Designing a minibinder against a TonB C-terminal domain-containing protein

The target was a TonB C-terminal domain-containing protein from Sphingomonadales.

Target sequence: MADTRRWRGVLTAMAATPLLAGCVSGGGTGPDTASVTGTRIAAPDPGWRTLLDGAASQVRRCYRGPRVGHAGRQIITRLRVMVTPDGLIDGRPVVIAQDGITPLNRLYAERMADAAIQSVLRCAPLSVPPGFAGSGPIEFDLTFAPLASA

Starting binder sequence: MSENRRIHREFLRALAAEARASPKPIEAEFHPDDPDVLVVRYRGGVYILKLADPDGEPYAETADGDRRPPDEVVDLLYRL

Here is the predicted structure of the unmutated complex.
Amino acid sequence: MADTRRWRGVLTAMAATPLLAGCVSGGGTGPDTASVTGTRIAAPDPGWRTLLDGAASQVRRCYRGPRVGHAGRQIITRLRVMVTPDGLIDGRPVVIAQDGITPLNRLYAERMADAAIQSVLRCAPLSVPPGFAGSGPIEFDLTFAPLASA
Amino acid sequence: MSENRRIHREFLRALAAEARASPKPIEAEFHPDDPDVLVVRYRGGVYILKLADPDGEPYAETADGDRRPPDEVVDLLYRL
């Protein structure tokens, strides 16, 4: 918890009893998070659904949202990801779309895309179900929606 | 003009417009001599939004001289 800088502007006349610092509001939720959803163009079968859900869940746990405020959290990023049958990331994830960009948050668009890419790279190898029929790189999309997670 | 500076000016104009439309007592005024600087005032607090250098990262400078992310100023419009 390194974000005590926000409290410096609130610490005014209560210096006499700092012992009750535990009553801080606004510190309830964890770090900036995102809802992550896996999809592919072809209709998914049960094997693909298991892979997509597992990858999305895994990547969500590695996601660390940048400090972009409410406006930046409106940006939704979609990546195209290729993985090997062992779950290694094949190449760099590609940003295929970003939605929700406005004049108030455009300055954060690249940062949001980078956070999504890094969560995938950080979480590799991704879980690929045993026996998943792999004849080459496995390709799918991951959609990152920070506000949907909050 | 660089893309970074253009995005910054677009952000400042949007922030000023949102401040004018807000029912909150938030005031935003451009610096008279620098279109890349916006001064935002709210409940006695002052934030000076600017770039770290001509093509650098944007930030909000507080009255104490601390540099804060610009999102803290945007959040004034949506939090209180």

Every structure and binding outcome here came from computation rather than experiment.

1. In this model, Asp75Tyr appeared to leave the binder far worse at binding the target. Asp75, in the binder's second helix, had made a hydrogen bond to the backbone of target His70. With tyrosine, the binder could not be placed reliably. A short carboxylate suits a backbone partner, and a bulky ring probably could not take its place. The starting design remained the current lead.

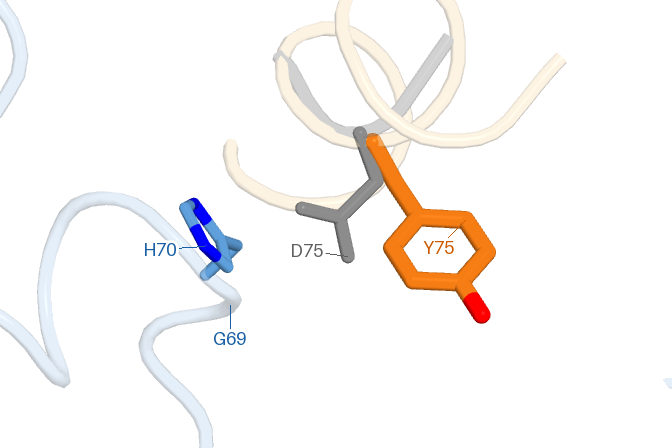
Asp75Tyr laid onto the earlier pose, with the old side chain in gray, the new one in orange, and target Gly69 and His70 in blue. Here and below, any dashes link polar atoms that lie close in one sampled model; the text counts only contacts that most of the models share.

2. When Glu10Lys was introduced into the current lead, predicted binding declined steeply. Glu10, in the binder's first helix, had rested against target Pro103 and formed a salt bridge with target Arg106. The variant had no dependable binding arrangement, plausibly because reversing the charge turned attraction to that arginine into repulsion.

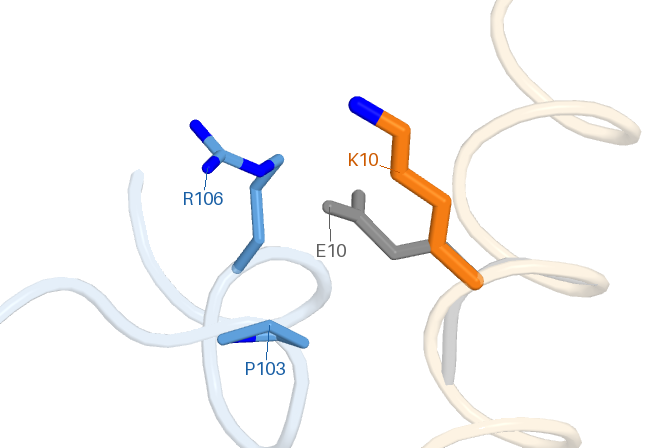
Glu10Lys laid onto the earlier pose, beside target Pro103 and Arg106.

3. Asp71Glu: a better binder, by prediction. In the binder's second helix, Asp71 had packed against target Val68, Gly69 and Tyr108, with its backbone hydrogen-bonded to that tyrosine. Glutamate kept all of this and added a side-chain hydrogen bond to Tyr108, presumably through its longer reach. Elsewhere, binder Glu10 lost its packing with target Pro103, and binder Glu57 lost its salt bridge to target Arg111. Even so, this variant became the current lead.

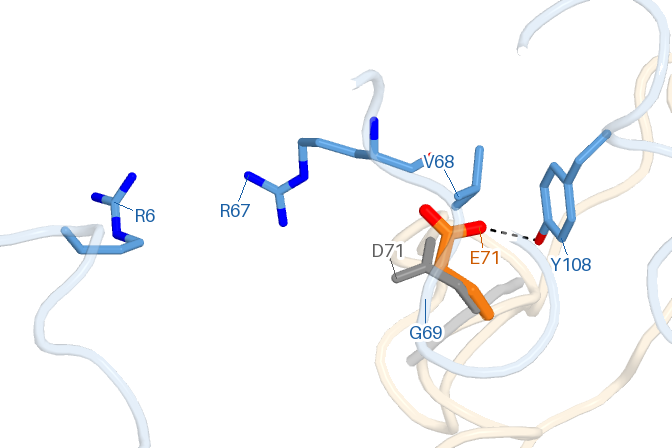
Asp71Glu among target Arg67, Val68, Gly69 and Tyr108.

4. The Glu71Gly variant seemed, as modelled, to bind less strongly than the current lead. Glycine retained the backbone hydrogen bond to target Tyr108 but gave up the side-chain bond and the packing against target Val68, Gly69 and Tyr108. The contacts that binder Glu10 and Glu57 had lost came back, and binder Pro69 met target Arg67, but these apparently could not replace the missing side chain. Glutamate stayed.

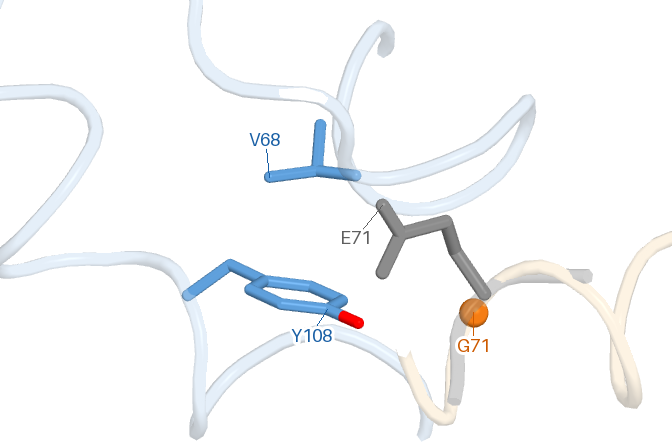
Glu71Gly near target Val68 and Tyr108, with the old binder laid onto the new pose.

5. The change was Ala14Gly, and the binder's predicted hold on the target was looser. Ala14, in the binder's first helix, had nestled against target Pro103 and Leu104, whereas glycine only grazed them. Binder Glu10 and Glu57 again recovered their contacts, without rescuing the variant. Removing the methyl group probably left a small gap, and glycine may also have weakened the helix.

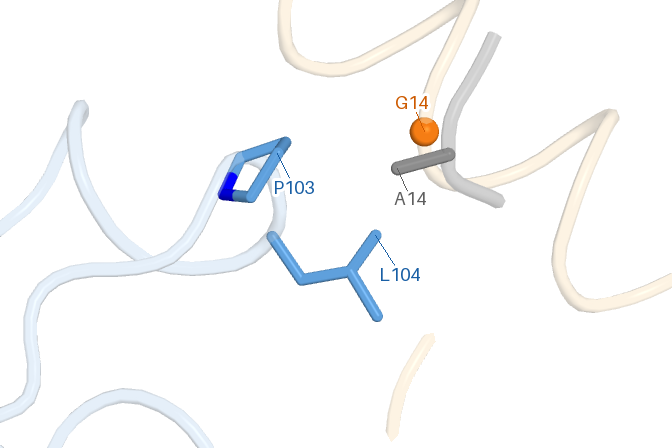
Ala14Gly opposite target Pro103 and Leu104.

6. As for Pro70Phe, computed binding suffered severely. Pro70, at the start of the binder's second helix, had only brushed target Leu107 and Tyr108, yet phenylalanine left no credible complex. Such light contact hardly explained the loss. Proline may have set the local backbone shape, or there may have been too little room for a larger residue.

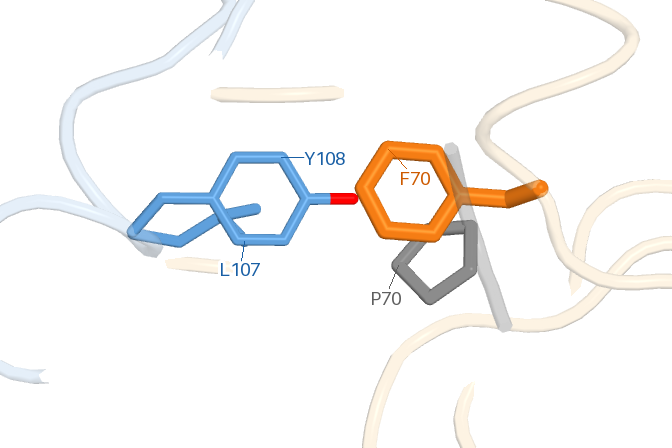
Pro70Phe next to target Leu107 and Tyr108.

7. In the model, Glu71Lys appeared to make the binder worse at binding the target. Lysine lay against target Arg67, Val68 and Gly69, but lost the packing and hydrogen bonding with target Tyr108. The binder shifted, bringing its His8 onto target Leu107, its Leu15 onto target Leu104 and its Glu57 back to target Arg111. Leaving Tyr108 and placing a positive charge beside Arg67 probably outweighed those gains.

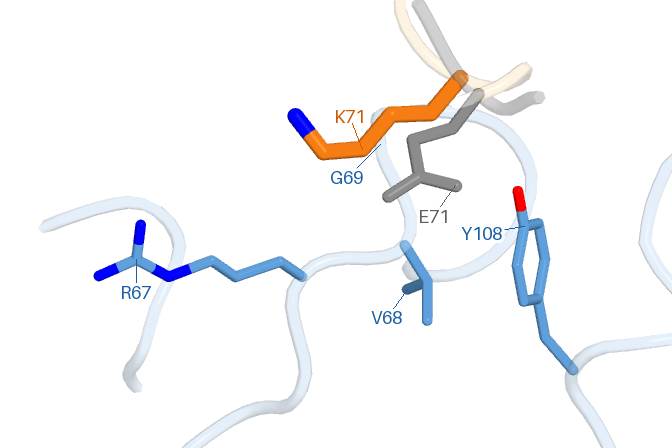
Glu71Lys with target Arg67, Val68, Gly69 and Tyr108.

8. When Leu15Ala was introduced into the current lead, predicted binding held about steady. Leu15, in the binder's first helix, had only skimmed target Leu104 in this design, and alanine did likewise. The binder repositioned, so that its Tyr78 gained packing against target Ala71 while its Glu71 lost the backbone hydrogen bond to target Tyr108. Those changes may have offset each other. The mutation was not kept.

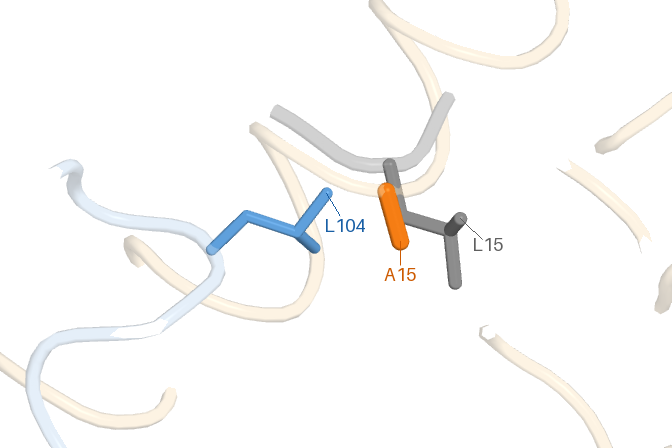
Leu15Ala near target Leu104, with the old binder laid onto the new pose.

9. Ala14Val: a far worse binder, according to the prediction. Where alanine had fitted against target Pro103 and Leu104, valine gave no trustworthy placement. Together with the glycine result, this suggested a tight space in which a methyl group was useful and a branched side chain was too much.

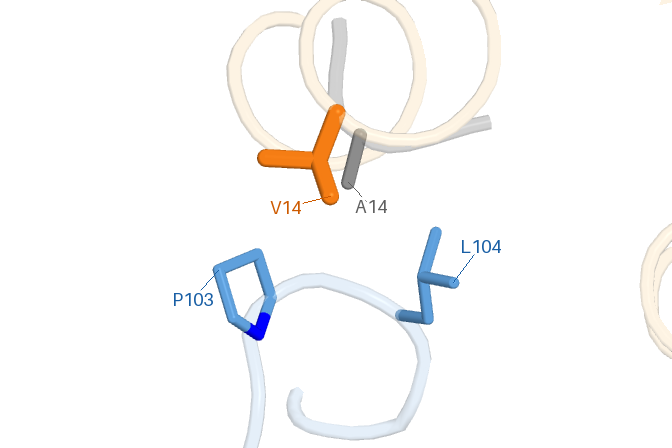
Ala14Val facing target Pro103 and Leu104.

10. It seemed from the computation that the Leu76Ile variant bound the target more strongly than the current lead. Neither leucine nor isoleucine at this position in the binder's second helix touched the target consistently, so the contacts did not explain the gain. An indirect effect on how the helix sat was one possibility. This variant, now carrying Glu71 and Ile76, became the current lead.

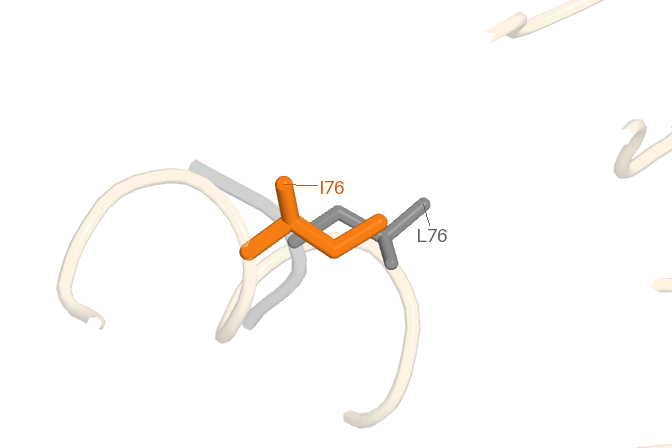
Leu76Ile, with no target residue close enough to be drawn.

11. The mutation was Pro70Leu, and the modelled hold on the target became much looser. In the current lead, binder Pro70 had lightly touched target Tyr108. Leucine made only glancing contact with target Leu107 and Tyr108, and the binder moved. As with phenylalanine, a larger hydrophobic side chain seemed a poor exchange for proline's compact, rigid ring.

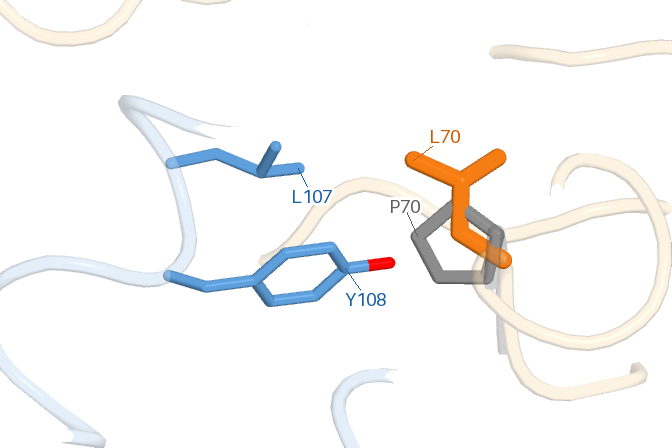
Pro70Leu beside target Leu107 and Tyr108, with the old binder laid onto the new pose.

12. In the case of Ile7Val, predicted binding suffered greatly. Ile7, in the binder's first helix, had leaned on target Arg106 and Leu107. Valine scarcely reached Arg106 and no longer packed against Leu107, and the binder settled differently. Valine is just one carbon smaller, which suggested that reach mattered here as well as hydrophobic character.

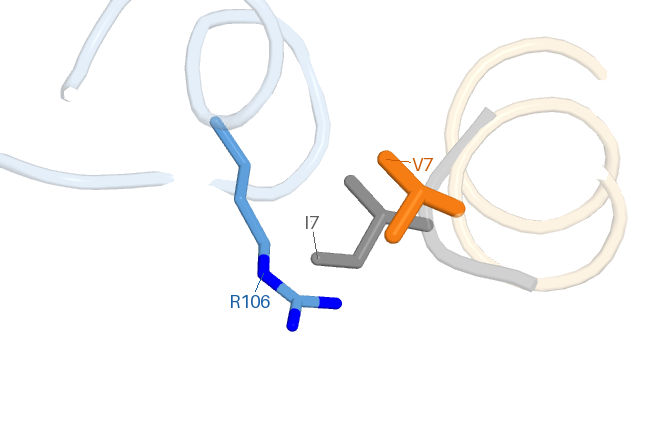
Ile7Val near target Arg106, with the old binder laid onto the new pose.

13. In this model, Tyr78Glu appeared to leave the binder much poorer at binding. Tyr78, near the end of the binder's second helix, had lain against target His70 and Ala71. With glutamate, no convincing complex emerged. The aromatic ring had probably offered a broad packing surface that a flexible, charged side chain could not supply.

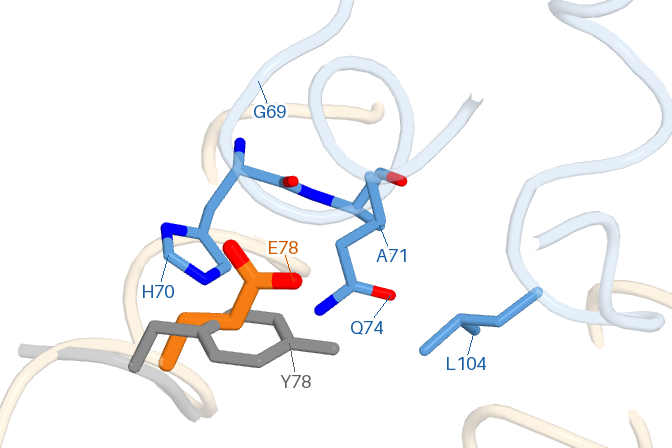
Tyr78Glu laid onto the earlier pose, near target His70, Ala71 and Gln74.

14. When Asp75Phe went into the current lead, computed binding declined sharply, and the binder's position became uncertain. Phenylalanine's side chain could not make aspartate's hydrogen bond to the backbone of target His70. Tyrosine had fared similarly, supporting the idea that this site needed a small polar group, although neither variant separated the lost bond from the added bulk.

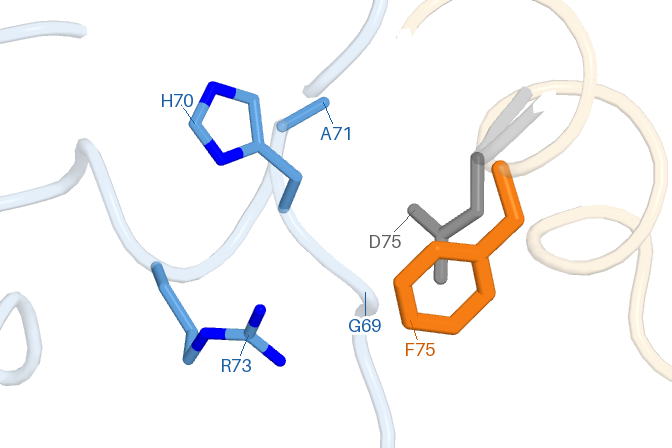
Asp75Phe alongside target Gly69, His70, Ala71 and Arg73.

15. Phe11Met: a much worse predicted binder. Phe11, in the binder's first helix, had packed against target Leu104 and Leu107, and with methionine the model found no reliable fit. Methionine is also hydrophobic, so the leucines seemed to favor the breadth and rigidity of a ring over a slender, flexible chain.

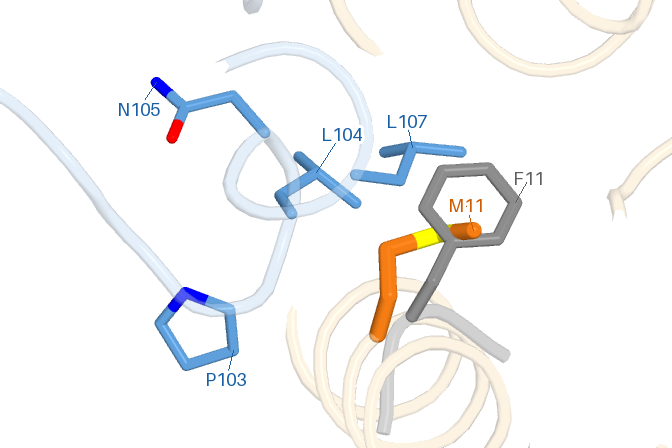
Phe11Met laid onto the earlier pose, with target Pro103, Leu104, Asn105 and Leu107.

16. The Leu15Met variant seemed, in the prediction, to bind about as strongly as the current lead. By this stage binder Leu15 rested against target Leu104, and methionine preserved that contact. Since alanine had also made little difference, this position probably contributed little to the interface. Leucine was retained.

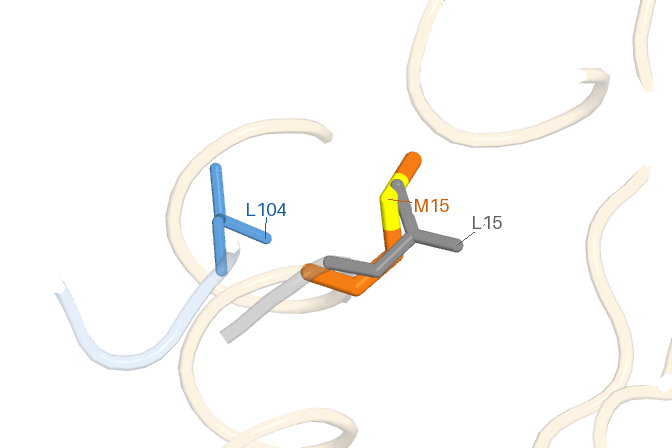
Leu15Met next to target Leu104.

17. The change was Glu71Phe, and the binder's expected hold on the target was tighter. Phenylalanine gave up the side-chain hydrogen bond to target Tyr108, but kept the backbone bond and the packing against target Val68, Gly69 and Tyr108. It also reached target Arg67, while binder Pro70 came to rest on target Leu107. Broader packing probably more than repaid the lost bond. Lysine had reached Arg67 too, but phenylalanine did so without a positive charge and without leaving Tyr108. This variant became the current lead.

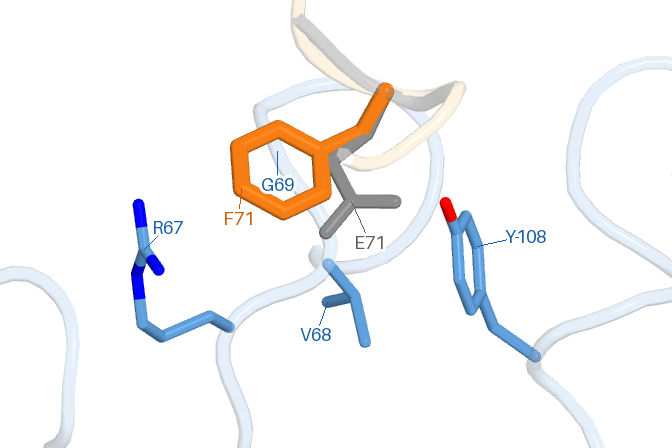
Glu71Phe among target Arg67, Val68, Gly69 and Tyr108, with the old binder laid onto the new pose.

That variant was the best overall. It differed from the start by Asp71Phe and Leu76Ile, and was predicted to bind far better, with a confidently modelled interface.

Final binder sequence: MSENRRIHREFLRALAAEARASPKPIEAEFHPDDPDVLVVRYRGGVYILKLADPDGEPYAETADGDRRPPFEVVDILYRL

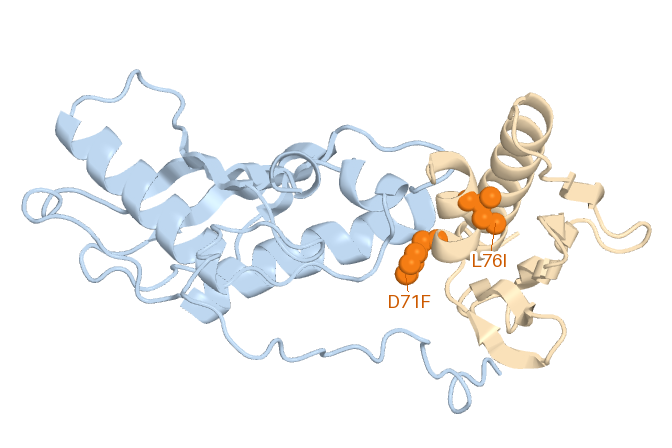
The whole final complex, with the target in pale blue, the binder in pale orange and the side chains that differ from the start as orange spheres.

So what did this target want from a binder? Along the binder's first helix, the predictions favored closely fitted hydrophobic side chains: Ile7 against target Arg106 and Leu107, Phe11 against target Leu104 and Leu107, and the small Ala14 against target Pro103 and Leu104. Beside them, they favored an acidic residue at binder position 10 to pair with target Arg106. Binder position 15 accepted alanine or methionine with little effect.

Along the binder's second helix, they favored proline at 70 and a side chain at 71 that covered the target's Arg67 to Gly69 loop while staying against target Tyr108, with phenylalanine the best of those tried. Binder Asp75 suited the backbone of target His70, and binder Tyr78 suited target His70 and Ala71, also hydrogen-bonding to target Gln74 in the final model. Isoleucine was preferred at binder position 76 despite having no steady contact. In the final model, target Arg67 also formed a salt bridge with binder Glu72 and lay near the like charge of binder Arg68, while binder Val74 met target Leu104, but none of those binder positions was varied.

The predictions argued against shortening binder Ile7, reversing the charge at 10, losing the rings at 11 or 78, making 14 larger or smaller, putting larger hydrophobic residues at 70, using glycine or lysine at 71, and placing an aromatic ring at 75.